# Substitutions in a minibinder against a Bacillaceae GNAT acetyltransferase

The target was a GNAT family N-acetyltransferase from Bacillaceae, possibly a single domain of the protein.

Target sequence: MNITSTLVTCVDNWLQNLYTKMYSHHTETYENTVEVHVQETSSPLTKTLVLRILINEEHKQVHIPNIFIPLNFHRQGIGFGLIKEILKVANVYRYELFIVDMTPSFYDRLLNRNAQPAGYDAVRIDTTTRL

Starting binder, 68 residues: MTREELLEEVLRRAYAEADRVSREDPDQDFNKSQIEEKARAVAEGREDTDPEALAAEVIRRLVEFQQL

A model of the two together, with the target as the first chain:
């Protein structure tokens, strides 16, 4: 099983337990991209991209340019748990993991959690990052 | 205003508002692409609407979604 299929399974399993009541999610893959959208069941206008993963097989890198976790999950102590699960998959396949395209406050918060600078709005996530 | 001009103005304002919201609430984090996708949806067909009002709507919808 390639890293893309493993990430899809990982993400679907993690998200189905968080969005099952009033919301639906669906996961799409195309090329080296995994995307997840979530919406209120009866309202397509609430469709929101909550995760985008870009997989670079040549350079063995996973980039997350979009991750959007509901606040109530943050406050329950599971906020960055999705990043932690993605990191486990990346490590199994020996890929590096990056969170990219962040707003400045998000970038600063990940630096405070020991993420490694990888650009002005990008960090590398590894086992030393407090997730 | 053209569709492209509207979107550019809405995004500029929404990025600033998202960062302000994120500074005030440490549990609220944004990537630029989630703001961009929502802004495209909110601004679609509303080229005659005030960009500031649309940007506020973009962030309000993202914040409300995050309140799950």

The site included the target's strand and loop residues from Ile64 to Pro70 and Ile99 to Thr103, along with helices carrying Leu71, Arg75, Ser105, Phe106 and Arg109. All structures and changes in binding were computed, not measured. Each mutant was made from the working design, the best so far, and compared with it.

## 1. F30Q/N31V

In the binder's loop, the Phe30 backbone hydrogen-bonded to target Thr103, and Asn31 to the backbone of target Pro65, Ile67 and Val100. Predicted binding suffered badly. The mutant could not be placed reliably. Valine cannot replace an amide's hydrogen bonds, a plausible cause, although F30Q may have contributed.

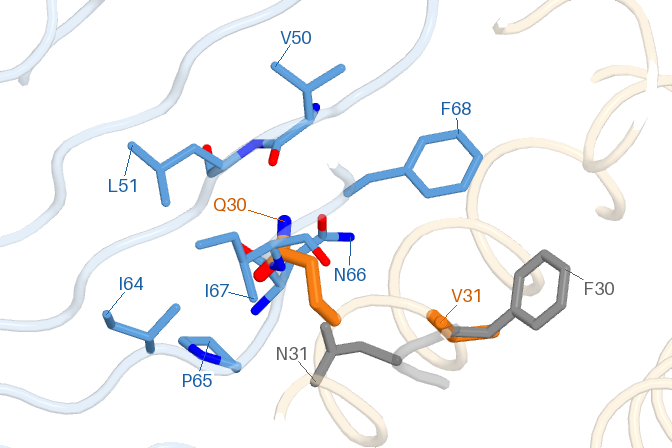
F30Q/N31V overlaid on the earlier pose near target Pro65, Asn66 and Ile67, with old side chains gray, new ones orange and target residues blue. In every panel, a dashed line is a polar contact in that particular model; a bond that most other predictions lack is treated as absent in the text.

## 2. D29S

Binder loop residue Asp29 lay against target Phe106 and formed a salt bridge with Arg109. Relative to the working design, the predicted interaction was weaker. No dependable pose emerged, perhaps because the short, neutral serine could not hold the arginine.

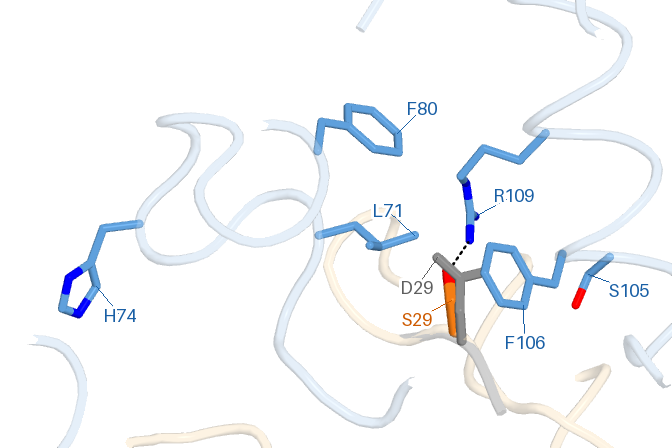
D29S near target Phe106 and Arg109.

## 3. R23L/R61N

Binder Arg23, in helix 1, grazed target Pro104 and Ser105, while Arg61, in helix 3, grazed Leu45. Bearing these substitutions, the binder was predicted to bind about as strongly as before. Neither new residue kept a lasting contact, and salt bridges from binder Asp25 and Asp27 to target Arg75 disappeared. Both arginines seemed peripheral, but the pair was not carried forward.

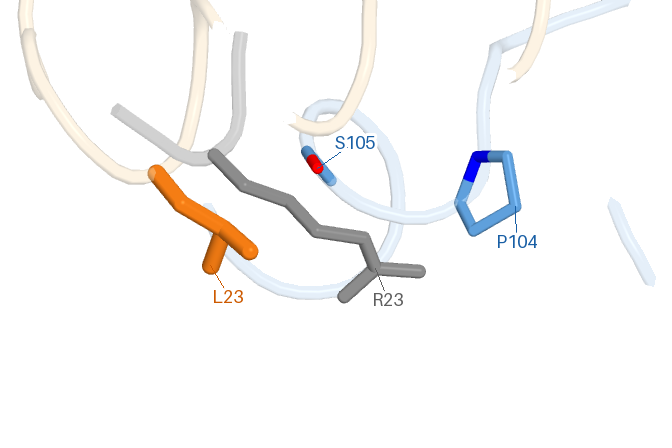
R23L near target Pro104 and Ser105.

## 4. N31F/Q67D

Binder Asn31 bonded to the target backbone beside Asn66 and Phe106, and Gln67, near the binder's end, brushed target Leu71. This mutant was predicted to be far looser than the working design. Its position on the target was unresolved. A bulky ring probably suited the backbone-lined pocket poorly, though Q67D was not tested separately.

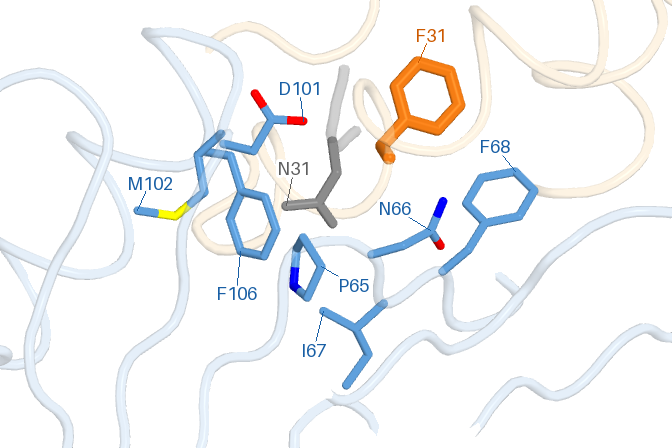
N31F overlaid on the earlier pose near target Pro65, Asn66 and Phe106.

## 5. D19V

Binder Asp19, in helix 1, touched target Pro104 and hydrogen-bonded to the side chain and backbone of Ser105. The D19V variant roughly kept its predicted affinity. Valine only skimmed Pro104, but binder Ser22 shifted its bonding from target Arg109 to Ser105, and binder Tyr15 met target Thr103. These adjustments may have offset the loss. The starting design remained the working design.

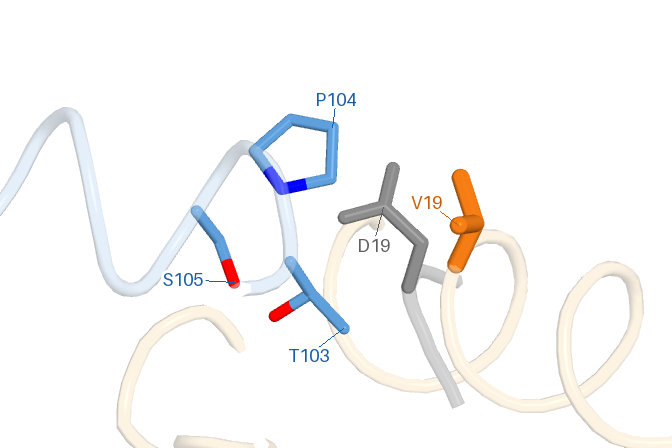
D19V near target Thr103, Pro104 and Ser105.

## 6. D19E/L68P

Binder Asp19 bonded to target Ser105, and the terminal Leu68 rested against target Tyr19, Tyr23 and Pro70. With these substitutions, predicted binding went up sharply. Glu19 kept the Ser105 bonds and also reached target Thr103, while Pro68 met target Tyr23, Pro70 and Asn72. The salt bridges to target Arg75 lapsed. Longer reach, a stiffer terminus or both may have helped. This mutant became the working design.

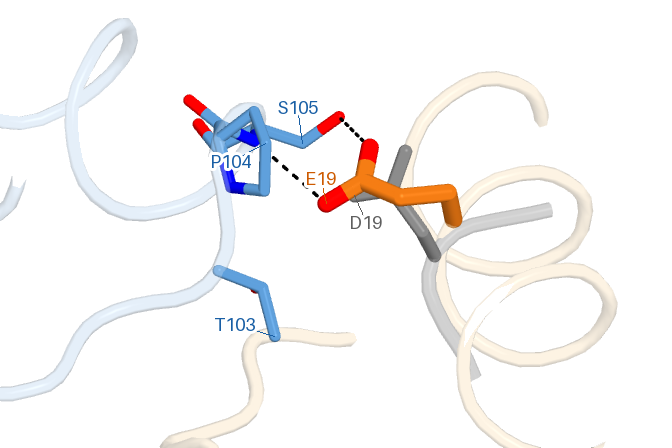
D19E near target Thr103, Pro104 and Ser105.

## 7. I35Y

Binder Ile35, in helix 2, made only glancing contact with target Thr103. Predicted binding suffered with tyrosine there. The ring found no stable partner on the target, and hydrogen bonds from binder Glu19 to target Thr103 and binder Ser33 to target Asp101 were lost. Its bulk may have disturbed neighboring residues.

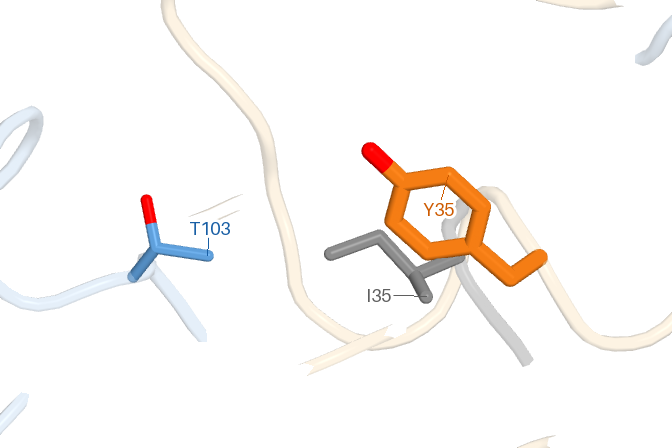
I35Y near target Thr103.

## 8. N31Q

Binder Asn31 hydrogen-bonded to the backbone of target Pro65, Ile67 and Val100 and lay against Pro65 and Asn66. Relative to the working design, N31Q made the predicted interaction much stronger. Glutamine kept those bonds, added the backbone of target Ile64, and contacted Asp101, Met102 and Phe106. Binder Gln34 also gained a bond to target Ile67, although Glu19 lost its bond to target Thr103. The extra methylene apparently let the amide fill the pocket better. N31Q joined D19E/L68P in the working design.

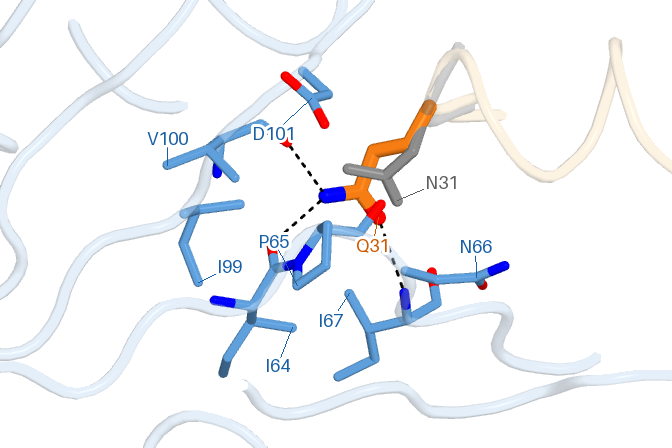
N31Q near target Ile64, Pro65, Ile67 and Val100.

## 9. L62T/Q66A

In binder helix 3, Leu62 and Gln66 both leaned on target Phe68. Gln66 also touched target Pro70 and Leu71, with a backbone hydrogen bond to the latter. Bearing these substitutions, the binder was predicted to bind less strongly. Thr62 scarcely reached Phe68, and Ala66 instead brushed target Glu40, Thr46 and Thr48. Shortening both side chains probably loosened the helix from this hydrophobic patch.

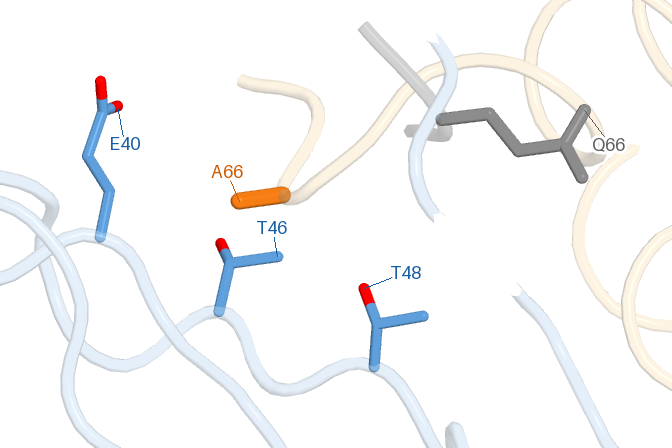
Q66A near target Glu40, Thr46 and Thr48, with the earlier binder overlaid on the new pose.

## 10. Q28H/Q31N

Binder Gln28 touched target Leu71 and bonded through its backbone to Arg109, while Gln31 filled the pocket by target Ile64 and Val100. The pair was predicted to be far looser than the working design. His28 kept the Arg109 bond but left Leu71. Asn31 lost the bonds to target Ile64 and Pro65 and the contacts with Asp101 and Met102. Given mutant 8, the reversion probably explained much of the drop.

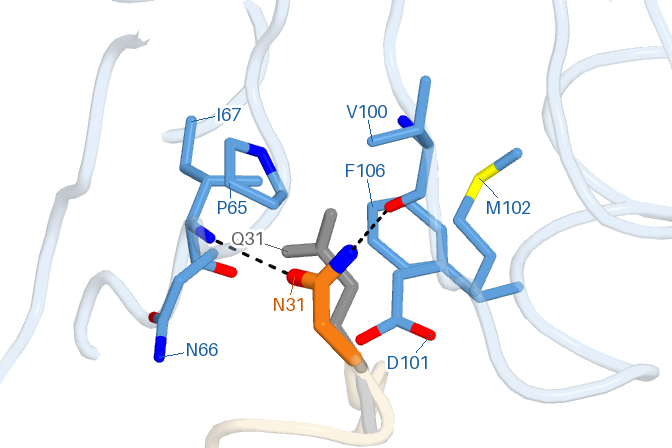
Q31N near target Pro65, Ile67, Val100 and Met102.

## 11. K32R/S33Q

At the start of binder helix 2, Lys32 paired backbones with target Asp101 and formed a salt bridge with Asp121, and Ser33 hydrogen-bonded to target Asn66. The variant lost much of its predicted affinity. It adopted a different pose, with Arg32 lacking a consistent partner and Gln33 only skimming Asn66 and Asp101. Arg32 was still positive, so the larger size of one or both residues may have been the problem.

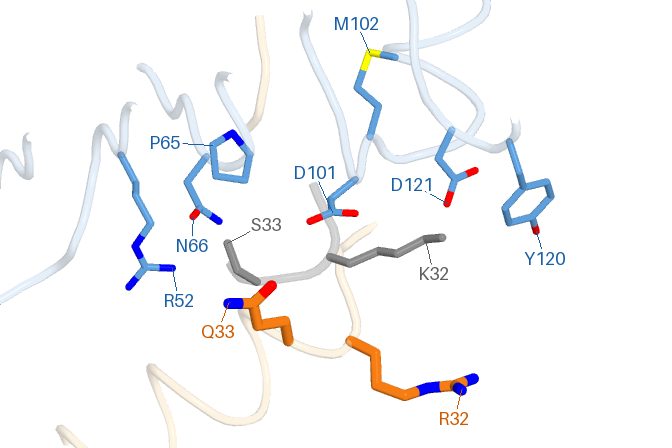
K32R/S33Q near target Asn66, Asp101 and Asp121.

## 12. Q28E/F30Y

Binder Gln28 contacted target Leu71 and Arg109, and the Phe30 backbone bonded to target Thr103. With these substitutions, predicted binding went down steeply. The binder sat differently, Glu28 held no persistent contact, and Tyr30 only grazed Thr103. The new charge or the new hydroxyl may have unsettled the loop, but their effects could not be separated.

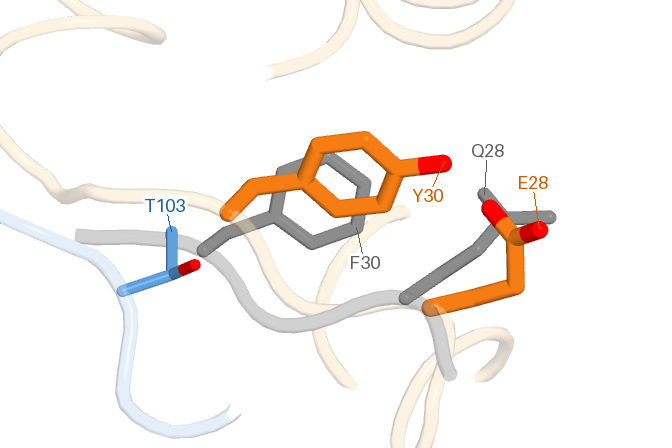
Q28E/F30Y near target Thr103, with the earlier binder overlaid on the new pose.

## 13. D27L

Binder loop residue Asp27 lay against target Arg75 and formed a salt bridge with it. Predicted binding suffered severely with leucine. No trustworthy pose was found. A hydrophobic side chain may have been ill suited to this polar spot, or to the loop's shape.

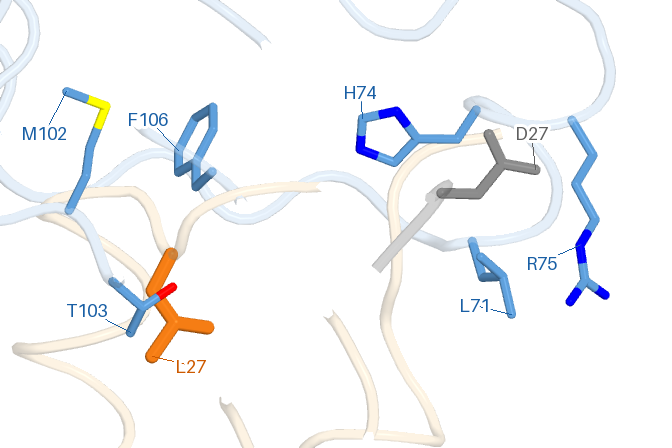
D27L overlaid on the earlier pose near target Leu71, His74 and Arg75.

## 14. Q31T

Binder Gln31 hydrogen-bonded to the backbone of target Ile64, Pro65, Ile67 and Val100. Relative to the working design, Q31T made the predicted interaction weaker. Threonine touched the same pocket walls but kept only the Pro65 bond, and binder Ser33 and Gln34 lost their bonds to target Asn66. Occupying the pocket was apparently not enough without a long polar side chain to reach the backbone.

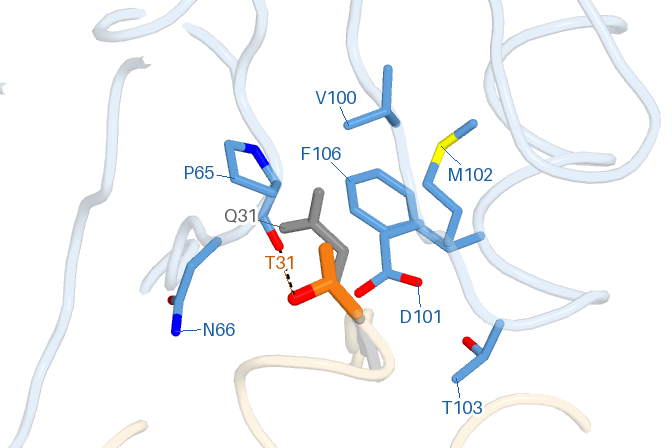
Q31T near target Pro65, Asn66, Val100 and Phe106.

## 15. D27N

Binder Asp27 was paired by charge with target Arg75. Bearing D27N, the binder was predicted to bind with essentially unchanged strength. Asparagine gave up the salt bridge but rested against target Arg75 and Leu71. Taken with D27L, this suggested that a small polar side chain mattered more than the charge. The working design kept Asp27.

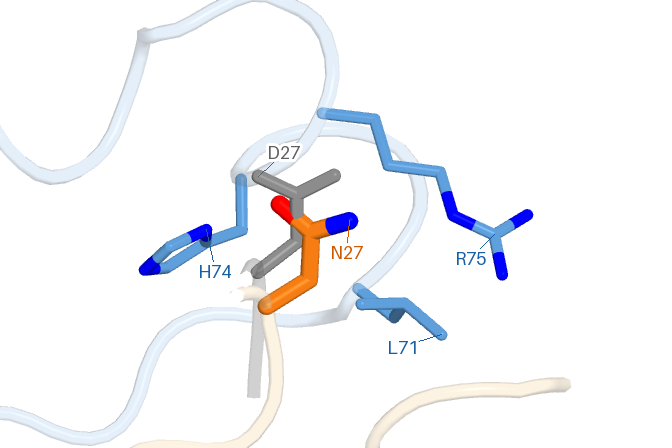
D27N near target Leu71, His74 and Arg75.

## 16. F30I

Binder Phe30 engaged target Thr103 through backbone hydrogen bonds. F30I was predicted to be looser than the working design. Isoleucine kept those bonds and even added contact with Thr103, so the contacts did not explain the decline. Phenylalanine may have supported the binder's own loop conformation.

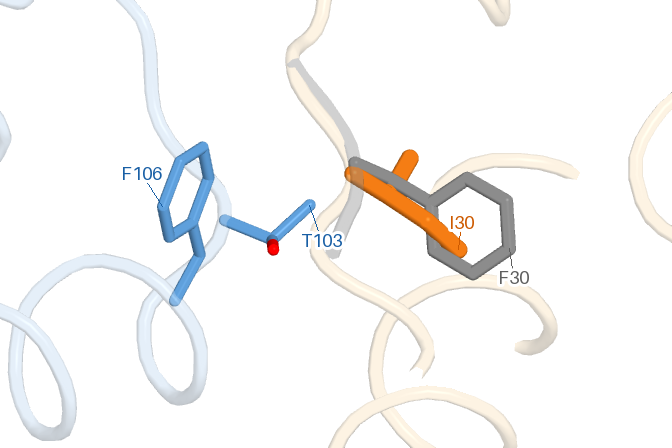
F30I near target Thr103 and Phe106.

## 17. S22W

Binder Ser22, in helix 1, hydrogen-bonded to target Arg109 through both side chain and backbone. The S22W variant lost a great deal of predicted affinity. Its placement was uncertain. Since the Arg109 bonds had lapsed at little cost in mutants 3 and 5, crowding by the indole seemed the likelier cause.

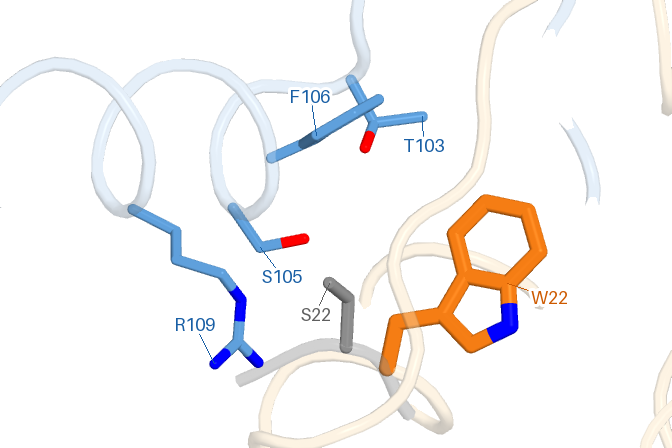
S22W near target Ser105, Phe106 and Arg109.

## What the predictions favored

The best design was mutant 8, carrying D19E/N31Q/L68P. It had a confidently modelled interface and was predicted to bind far better than the starting binder.

Final sequence: MTREELLEEVLRRAYAEAERVSREDPDQDFQKSQIEEKARAVAEGREDTDPEALAAEVIRRLVEFQQP

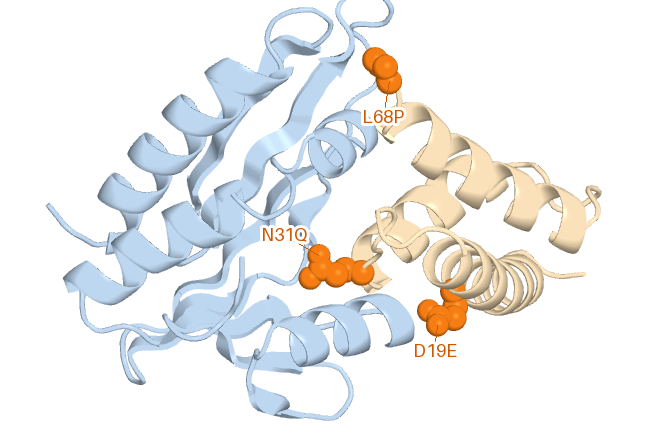
The final complex, with the target pale blue, the binder pale orange and the side chains that differ from the start as orange spheres.

The predictions most clearly favored glutamine at binder position 31, whose long amide reached the backbone of target Ile64, Pro65, Ile67 and Val100. Around it, they favored Asp29 against target Arg109, Phe30 by Thr103, a small Ser22, and Asp or Asn at position 27 beside Arg75. Binder Gln28, Lys32 and Ser33 were best retained, as were Leu62 and Gln66, which joined Phe65 over target Phe68, though that evidence came from paired substitutions. Glu19 and Pro68 were likewise favored only as a pair.

The predictions argued against shorter or hydrophobic residues at binder position 31, bulky aromatics at 22 and 35, leucine at 27, serine at 29, isoleucine at 30, and trimming the side chains that covered target Phe68.